# A helical minibinder against a DUF1697 protein

A valine in a glycine-rich loop marks the binding site on the target, a DUF1697 domain-containing protein from Flavobacteriaceae. The site also includes a methionine-bearing helix, several strand residues and a group of basic side chains. The starting binder, 63 residues long, meets this surface with two helices and their connecting loop. All structures here are computed, and each outcome reflects a predicted interface score, not a measured affinity.

Target sequence: MPHKKYVGSYKFLQMEKYVAFLRGINVGGHHKVPMKDLKVVFEDTGFKSVVTILNSGNILFEADQMPNESKISERLSAAFGFSIPVWVRTLKALETYSKSKPFEQVTNSNDTRLYVSFLRKKQNESLSLPWKSEDGSFIILQQIENCLFSVLDLSKSKTTKAMEIIEKFYQKDVTTRNWKTIQRIMKKASQKK

Starting binder: MRPEHAELRRRVEAQQREVDRLVQEVQIAAEDEDISQDESEELLDALFAAYDELEALKDRLSQ

Folding the sequences together gives this model.
């Protein structure tokens, strides 16, 4: 005995906010993707309220069901002519991570870099956390769902150490952002206009 | 087919992974408001050098 009927309006009432993270666009004069064209591809896919944040491949959008990362990647790769790997998270998940204060134990300084690394859904590897580099400069603090939270101390290390370690573990099946970028996205999503 | 081509293919694959890692580094750095100009330039120089090496390896493989 159904108490509601499926109509197109029901799907629109269930719109949810998502963020897509693209890897490897607009870097060093290579793999040029204009933000206007990126927005058009997302809109043509059927996504709503599309907003790009920075030119590095952070896209806030709305959809009525969880997007398929591989299908978005295939569509973008076809449109721009090179492989564009994609990770998708709900905005709600990012807000939940922020509220859990994943970096609360970290002593911040100008030499501190805070990262979030997005894994593929099926790659819940059993890395023992927290994981510390030998010199203590890089720590993978915790994993929440399919996201790693890590900190780099630049007073003890080069900038490159974080991705050298993360991608040694996860290779191409990861993409990483500064935590400040995630905060920027959440601020944009809450904007009153 | 040829043993020397198998090693060159392995080197191309390894160099491609190095390029991909440096691309991620540059992408992250571009969003970092606190990155110094020297750090930014060092990363870009490393990326361009890695691209040059990749192209050189690919050229050898095509010969």
């Amino acid at each position: 005995m159904p108490h509601k009927k499926y109509v197109g309006s029901y799907k629109f009432l269930q719109m949810e906010k998502y963020v897509a993270f693209l890897r490897g666009i607009n870097v060093g004069g290579h793999h040029k993707v204009p933000m206007k064209d990126l927005k058009v591809v997302f809109e043509d896919t059927g996504f709503k309220s599309v907003v790009t944040i920075l030119n590095s491949g952070n896209i806030l959008f709305e959809a009525d069901q969880m997007p398929n990362e591989s299908k978005i990647s295939e569509r973008l790769s076809a449109a721009f002519g090179f492989s564009i790997p994609v990770w998708v998270r709900t905005l709600k998940a990012l807000e939940t991570y922020s509220k859990s204060k994943p970096f609360e134990q970290v002593t911040n300084s100008n030499d501190t870099r805070l990262y979030v690394s997005f894994l593929r859904k099926k790659q819940n590897e059993s890395l023992s956390l927290p994981w510390k580099s030998e010199d203590g400069s890089f720590i993978i603090l915790q994993q929440i769902e399919n996201c790693l939270f890590s900190v780099l101390d630049l007073s003890k290390s080069k900038t490159t150490k974080a991705m050298e370690i993360i991608e040694k573990f996860y290779q191409k099946d990861v993409t990483t952002r500064n935590w400040k970028t995630i905060q920027r996205i959440m601020k944009k999503a809450s904007q009153k206009k | 087919m040829r043993p020397e081509h198998a090693e060159l293919r392995r080197r191309v694959e390894a160099q491609q992974r190095e390029v991909d890692r440096l691309v991620q580094e540059v992408q992250i750095a571009a969003e970092d408001e606190d990155i110094s100009q020297d750090e930014s330039e060092e990363l870009l120089d490393a990326l361009f050098a890695a691209y040059d090496e990749l192209e050189a390896l690919k050229d050898r493989l095509s010969q």

Each design mutates the current lead, the best binder so far, and is compared with it.

## The connecting loop and first helix

Glu33Lys, in the binder's loop, is far inferior by the score. Glu33 forms a salt bridge with target Arg184, whereas the lysine variant has no reliable placement on the target. A positive charge facing that arginine probably causes repulsion.

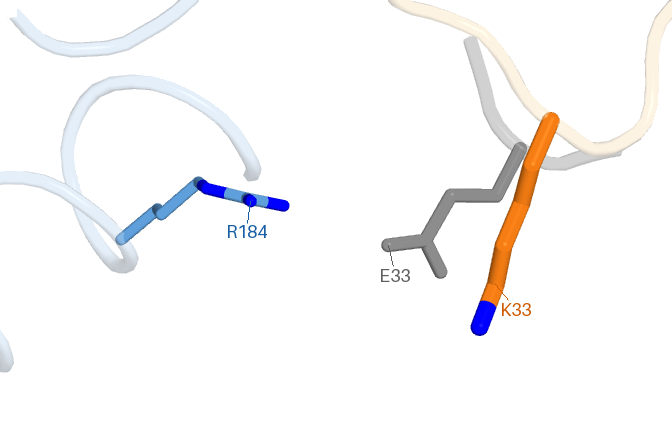
Glu33Lys beside target Arg184, with the old side chain in gray, the new one in orange and the target in blue. Dashes in these pictures mark polar contacts in a single prediction; the description keeps to bonds found in a majority of the models.

Leu22Arg, in the first helix, is predicted to improve binding. The leucine has no consistent target contact, and the arginine only grazes target Thr160, too little to explain the gain. Arg22 is carried forward.

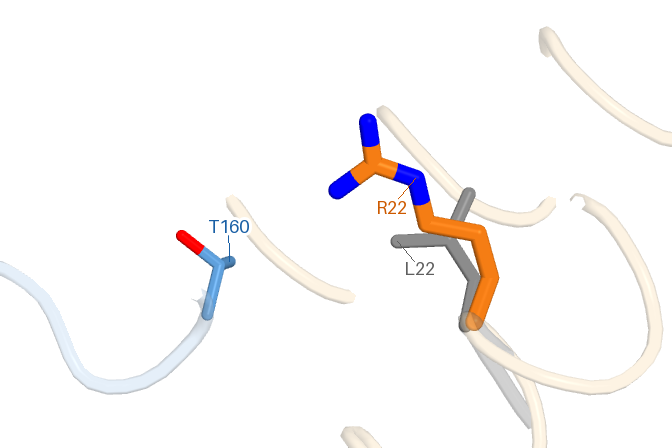
Leu22Arg near target Thr160.

With Val23Gly, Ile28Ser and Glu31Asp together, the modelled interaction gets much weaker. In the current lead, Val23 rests against target Gly24 and Val27, and Ile28 against target Tyr115, Met163 and Thr176. Glu31 hydrogen-bonds to target Ser56, Asn58 and Thr181. The variant cannot be placed with confidence. Removing two hydrophobic side chains is a plausible cause, and glycine may also loosen the helix, but the mutations are not separated.

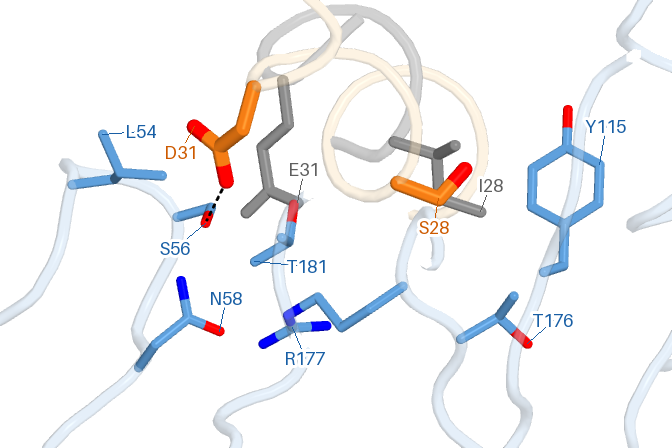
Glu31Asp and Ile28Ser among target Leu54, Ser56, Asn58, Tyr115, Thr176 and Thr181.

## Where the helices meet the loop

Ile28Pro, Glu42Ser and Leu43Val are together predicted to impair binding. The binder shifts to a different pose, in which none of the three holds a lasting contact. Position 28 loses its packing and its backbone hydrogen bond to target Asn178. In the second helix, position 42 loses a salt bridge to target Lys158, and position 43 its light contact with target Thr159 and Thr160. Proline may distort the first helix, though its share is unknown.

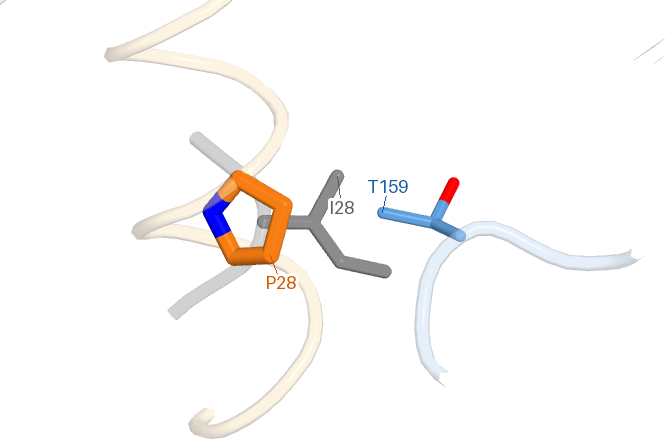
Ile28Pro with target Thr159, the old binder superposed on the new pose.

The pair Glu31Asp and Glu39Leu is superior by the score. The shorter Asp31 keeps contact with target Leu54 and the hydrogen bond to Ser56, but gives up those to Asn58 and Thr181. In the second helix, Leu39 trades a hydrogen bond with target Thr159 for packing against Leu154 and Lys158. Binder Gln27 also gains packing against target Val27 and Ser56, while binder Gln24 and Glu25 lose contact with target Met163. New packing may outweigh the lost polar bonds, but neither mutation can be credited alone. Both enter the current lead.

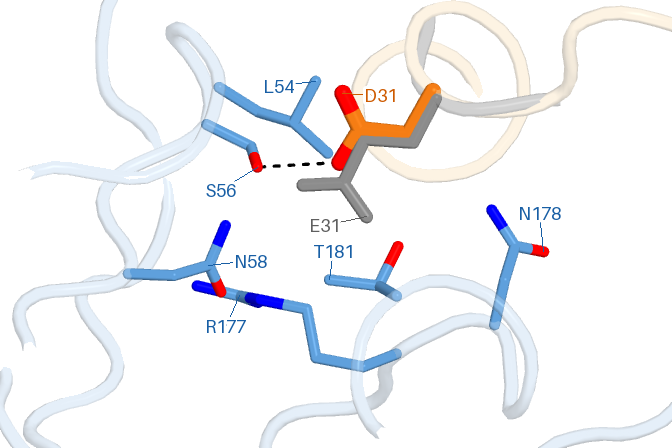
Glu31Asp among target Leu54, Ser56, Asn58, Arg177, Asn178 and Thr181.

Combining Asp31Ser, Asp32Asn and Leu47Ala makes the modelled interaction far weaker, and no dependable complex emerges. Beforehand, Asp31 bonds to target Ser56, Asp32 forms a salt bridge with target Arg113, and Leu47 brushes target Val27. Losing two negative charges near a basic surface could be responsible, as could shrinking a leucine that may support the binder's fold.

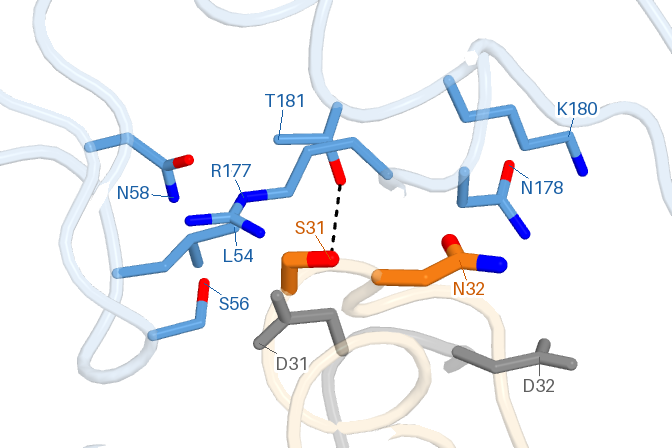
Asp31Ser and Asp32Asn with target Leu54, Ser56, Asn58, Asn178, Lys180 and Thr181.

## The middle of the first helix and the loop

Gln24Ser leaves the score about level. The glutamine lies against target Arg23 and hydrogen-bonds to Thr175 and the backbone of Thr176. Serine bonds to target Glu167 instead. Binder Glu25 regains contact with target Met163, while binder Gln27 loses packing against target Ser56. These exchanges appear to balance, and the current lead stays.

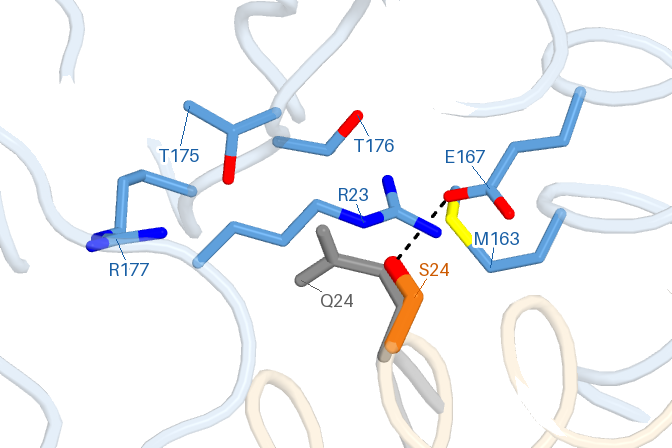
Gln24Ser among target Arg23, Met163, Glu167, Thr175 and Thr176.

Predicted binding is essentially unchanged by Glu25Ile. A hydrogen bond and packing with target Thr160 give way to hydrophobic contact with Met163. Nearby, binder Arg22 gains a salt bridge to target Glu164, and binder Arg21 moves from target Glu164 to Lys168. Isoleucine suits a methionine neighbour, but brings no net gain here and is not adopted.

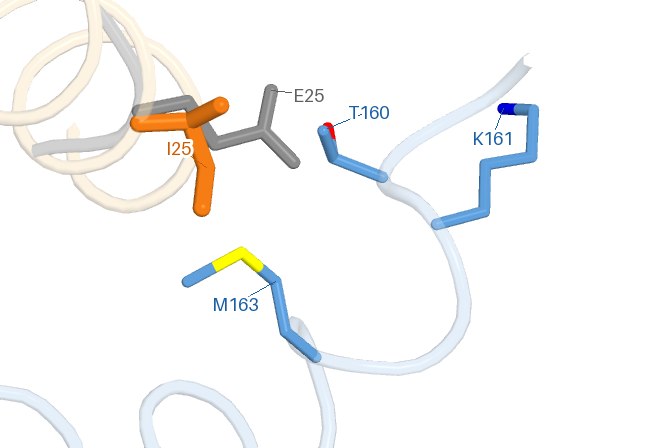
Glu25Ile near target Thr160, Lys161 and Met163.

Val26Thr with Leu47Ser is predicted to impair binding severely. Val26 sits against target Val27, which Leu47 also touches lightly, and the variant finds no convincing pose. Both mutations put hydroxyl groups where hydrocarbon was, which may disturb this nonpolar contact or the packing between the binder's helices.

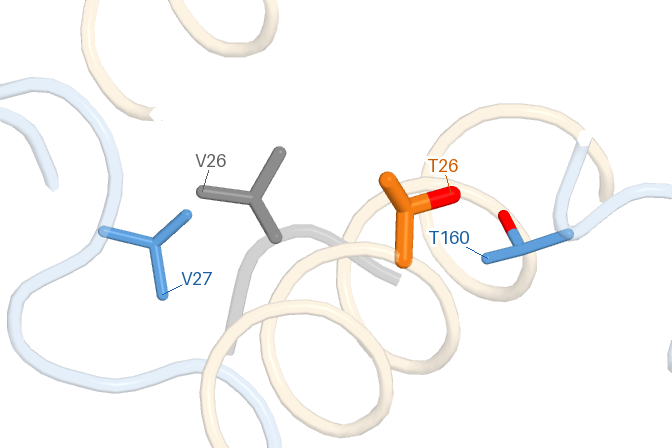
Val26Thr, overlaid on the earlier pose, with target Val27 and Thr160.

Glu33Gln is about equal to the current lead by the score and is not kept. The salt bridge with target Arg184 dwindles to a glancing contact, and binder Glu25 loses packing against target Thr160. The bridge thus seems dispensable, suggesting that the earlier lysine suffers from its positive charge more than from the missing acid.

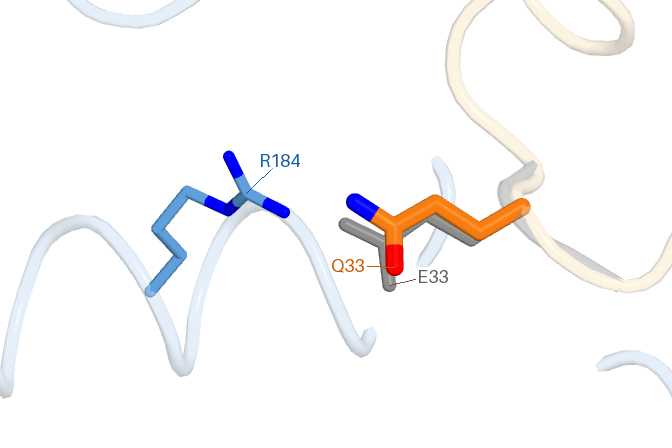
Glu33Gln beside target Arg184.

## Facing the target's Thr160 loop and Met163 helix

Under Leu43Ile, the modelled interaction gets much weaker. Leu43 only skims target Thr160, so its contacts do not explain why the variant lacks a trustworthy pose. Isoleucine branches closer to the backbone and may fit poorly between the helices. The earlier valine at this position shares that shape.

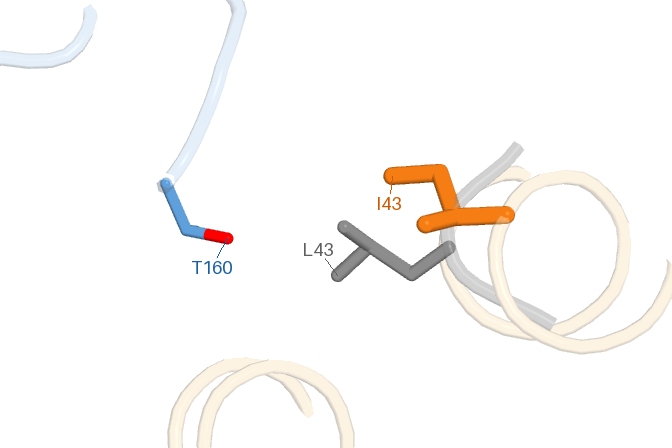
Leu43Ile, overlaid on the earlier pose, with target Thr160.

Glu25Lys plus Leu43Ile is far inferior by the score. Both original residues contact target Thr160, and the variant's placement is too uncertain to assign new contacts. Since Leu43Ile alone produces a large loss, this design says little about lysine at position 25.

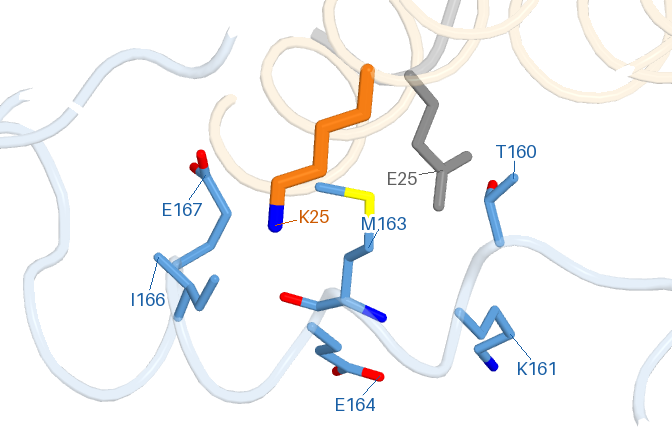
Glu25Lys, overlaid on the earlier pose, with target Thr160, Lys161, Met163, Glu164 and Glu167.

Together, Asp20Lys, Glu25Thr and Tyr51Asn are predicted to impair binding greatly. In the current lead, Asp20 makes a backbone hydrogen bond with target Arg23, Glu25 bonds to target Thr160, and Tyr51 leans on target His30. No well-defined complex is found for the variant. A lysine near that arginine and the loss of an aromatic ring are both possible causes.

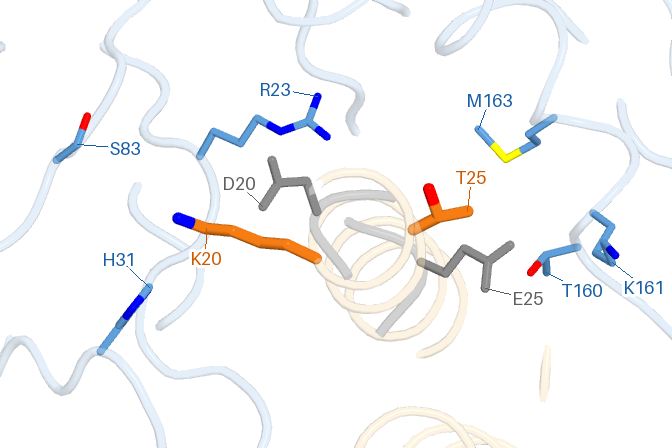
Glu25Thr and Asp20Lys, overlaid on the earlier pose, with target Arg23, His31, Ser83, Thr160 and Met163.

With Glu25Arg, the modelled interaction holds about steady. Arginine keeps packing against target Thr160 and replaces the hydrogen bond there with a salt bridge to Glu164. Binder Arg21 shifts to target Lys168, and binder Gln24 moves its packing from target Arg23 to Glu167. Position 25 apparently tolerates either charge, and the current lead is retained.

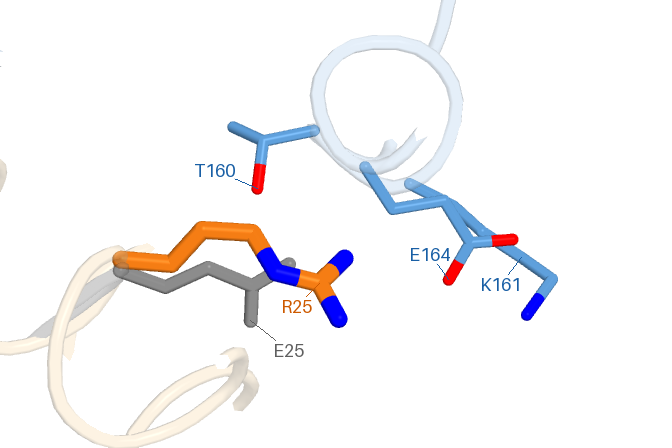
Glu25Arg near target Thr160, Lys161 and Glu164.

The design with Gln24Ser, Glu25Ile and Glu53Arg is superior by the score. Ser24 hydrogen-bonds to target Glu167, and Ile25 lies against target Met163 and Glu164. Binder Arg22 gains a salt bridge to that same Glu164, Arg21 moves to target Lys168, and Gln27 exchanges packing against target Ser56 for Arg23. Position 53 has no persistent target contact before or after. The first two mutations are each neutral alone, so the gain may come from their combination, from an indirect effect of Arg53, or both. All three are kept.

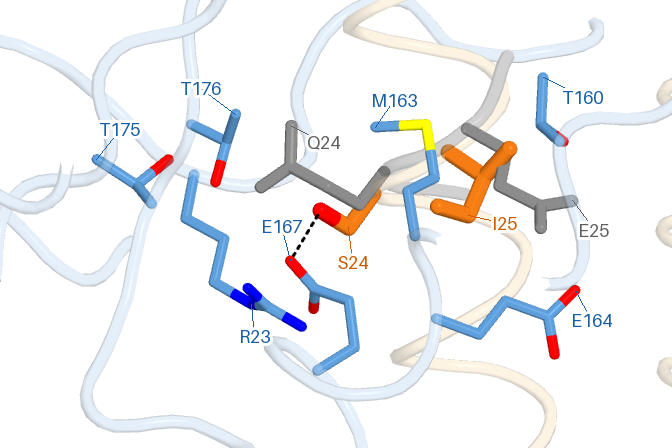
Gln24Ser and Glu25Ile among target Arg23, Thr160, Met163, Glu164, Glu167 and Thr175.

## The whole interface

The best design carries Leu22Arg, Gln24Ser, Glu25Ile, Glu31Asp, Glu39Leu and Glu53Arg. It is far superior to the start by the score, and its interface is predicted with confidence.

Final binder: MRPEHAELRRRVEAQQREVDRRVSIVQIAADDEDISQDLSEELLDALFAAYDRLEALKDRLSQ

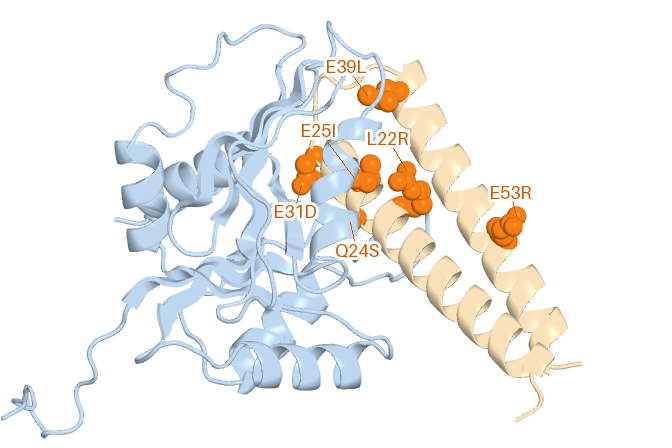
The final complex, with the target pale blue, the binder pale orange and side chains that differ from the start as orange spheres.

The predictions favor a first helix with hydrophobic side chains at positions 23 and 26, against target Val27, and at 28, against target Tyr115 and Thr176. Between them, binder Gln27, never mutated, hydrogen-bonds to the target backbone at Leu22, Gly24 and Ser56. Acidic residues suit the helix end and loop, where Asp31 meets target Ser56, Asp32 meets Arg113 and Asp34 meets Lys180.

Along the target's Met163 helix, the favored combination is binder Arg22, a small polar Ser24 and a nonpolar Ile25, although position 25 also accepts either charge. The second helix contributes nonpolar and aromatic packing, with Leu39 on target Leu154, Phe48 on Gly28 and Tyr51 on His30.

The predictions disfavor lysine at binder position 33 and isoleucine in place of Leu43. On the less direct evidence of combined mutations, they also argue against making positions 23, 26, 28 or 47 smaller or more polar, putting proline at 28, neutralizing Asp31 and Asp32, or replacing Asp20 and Tyr51.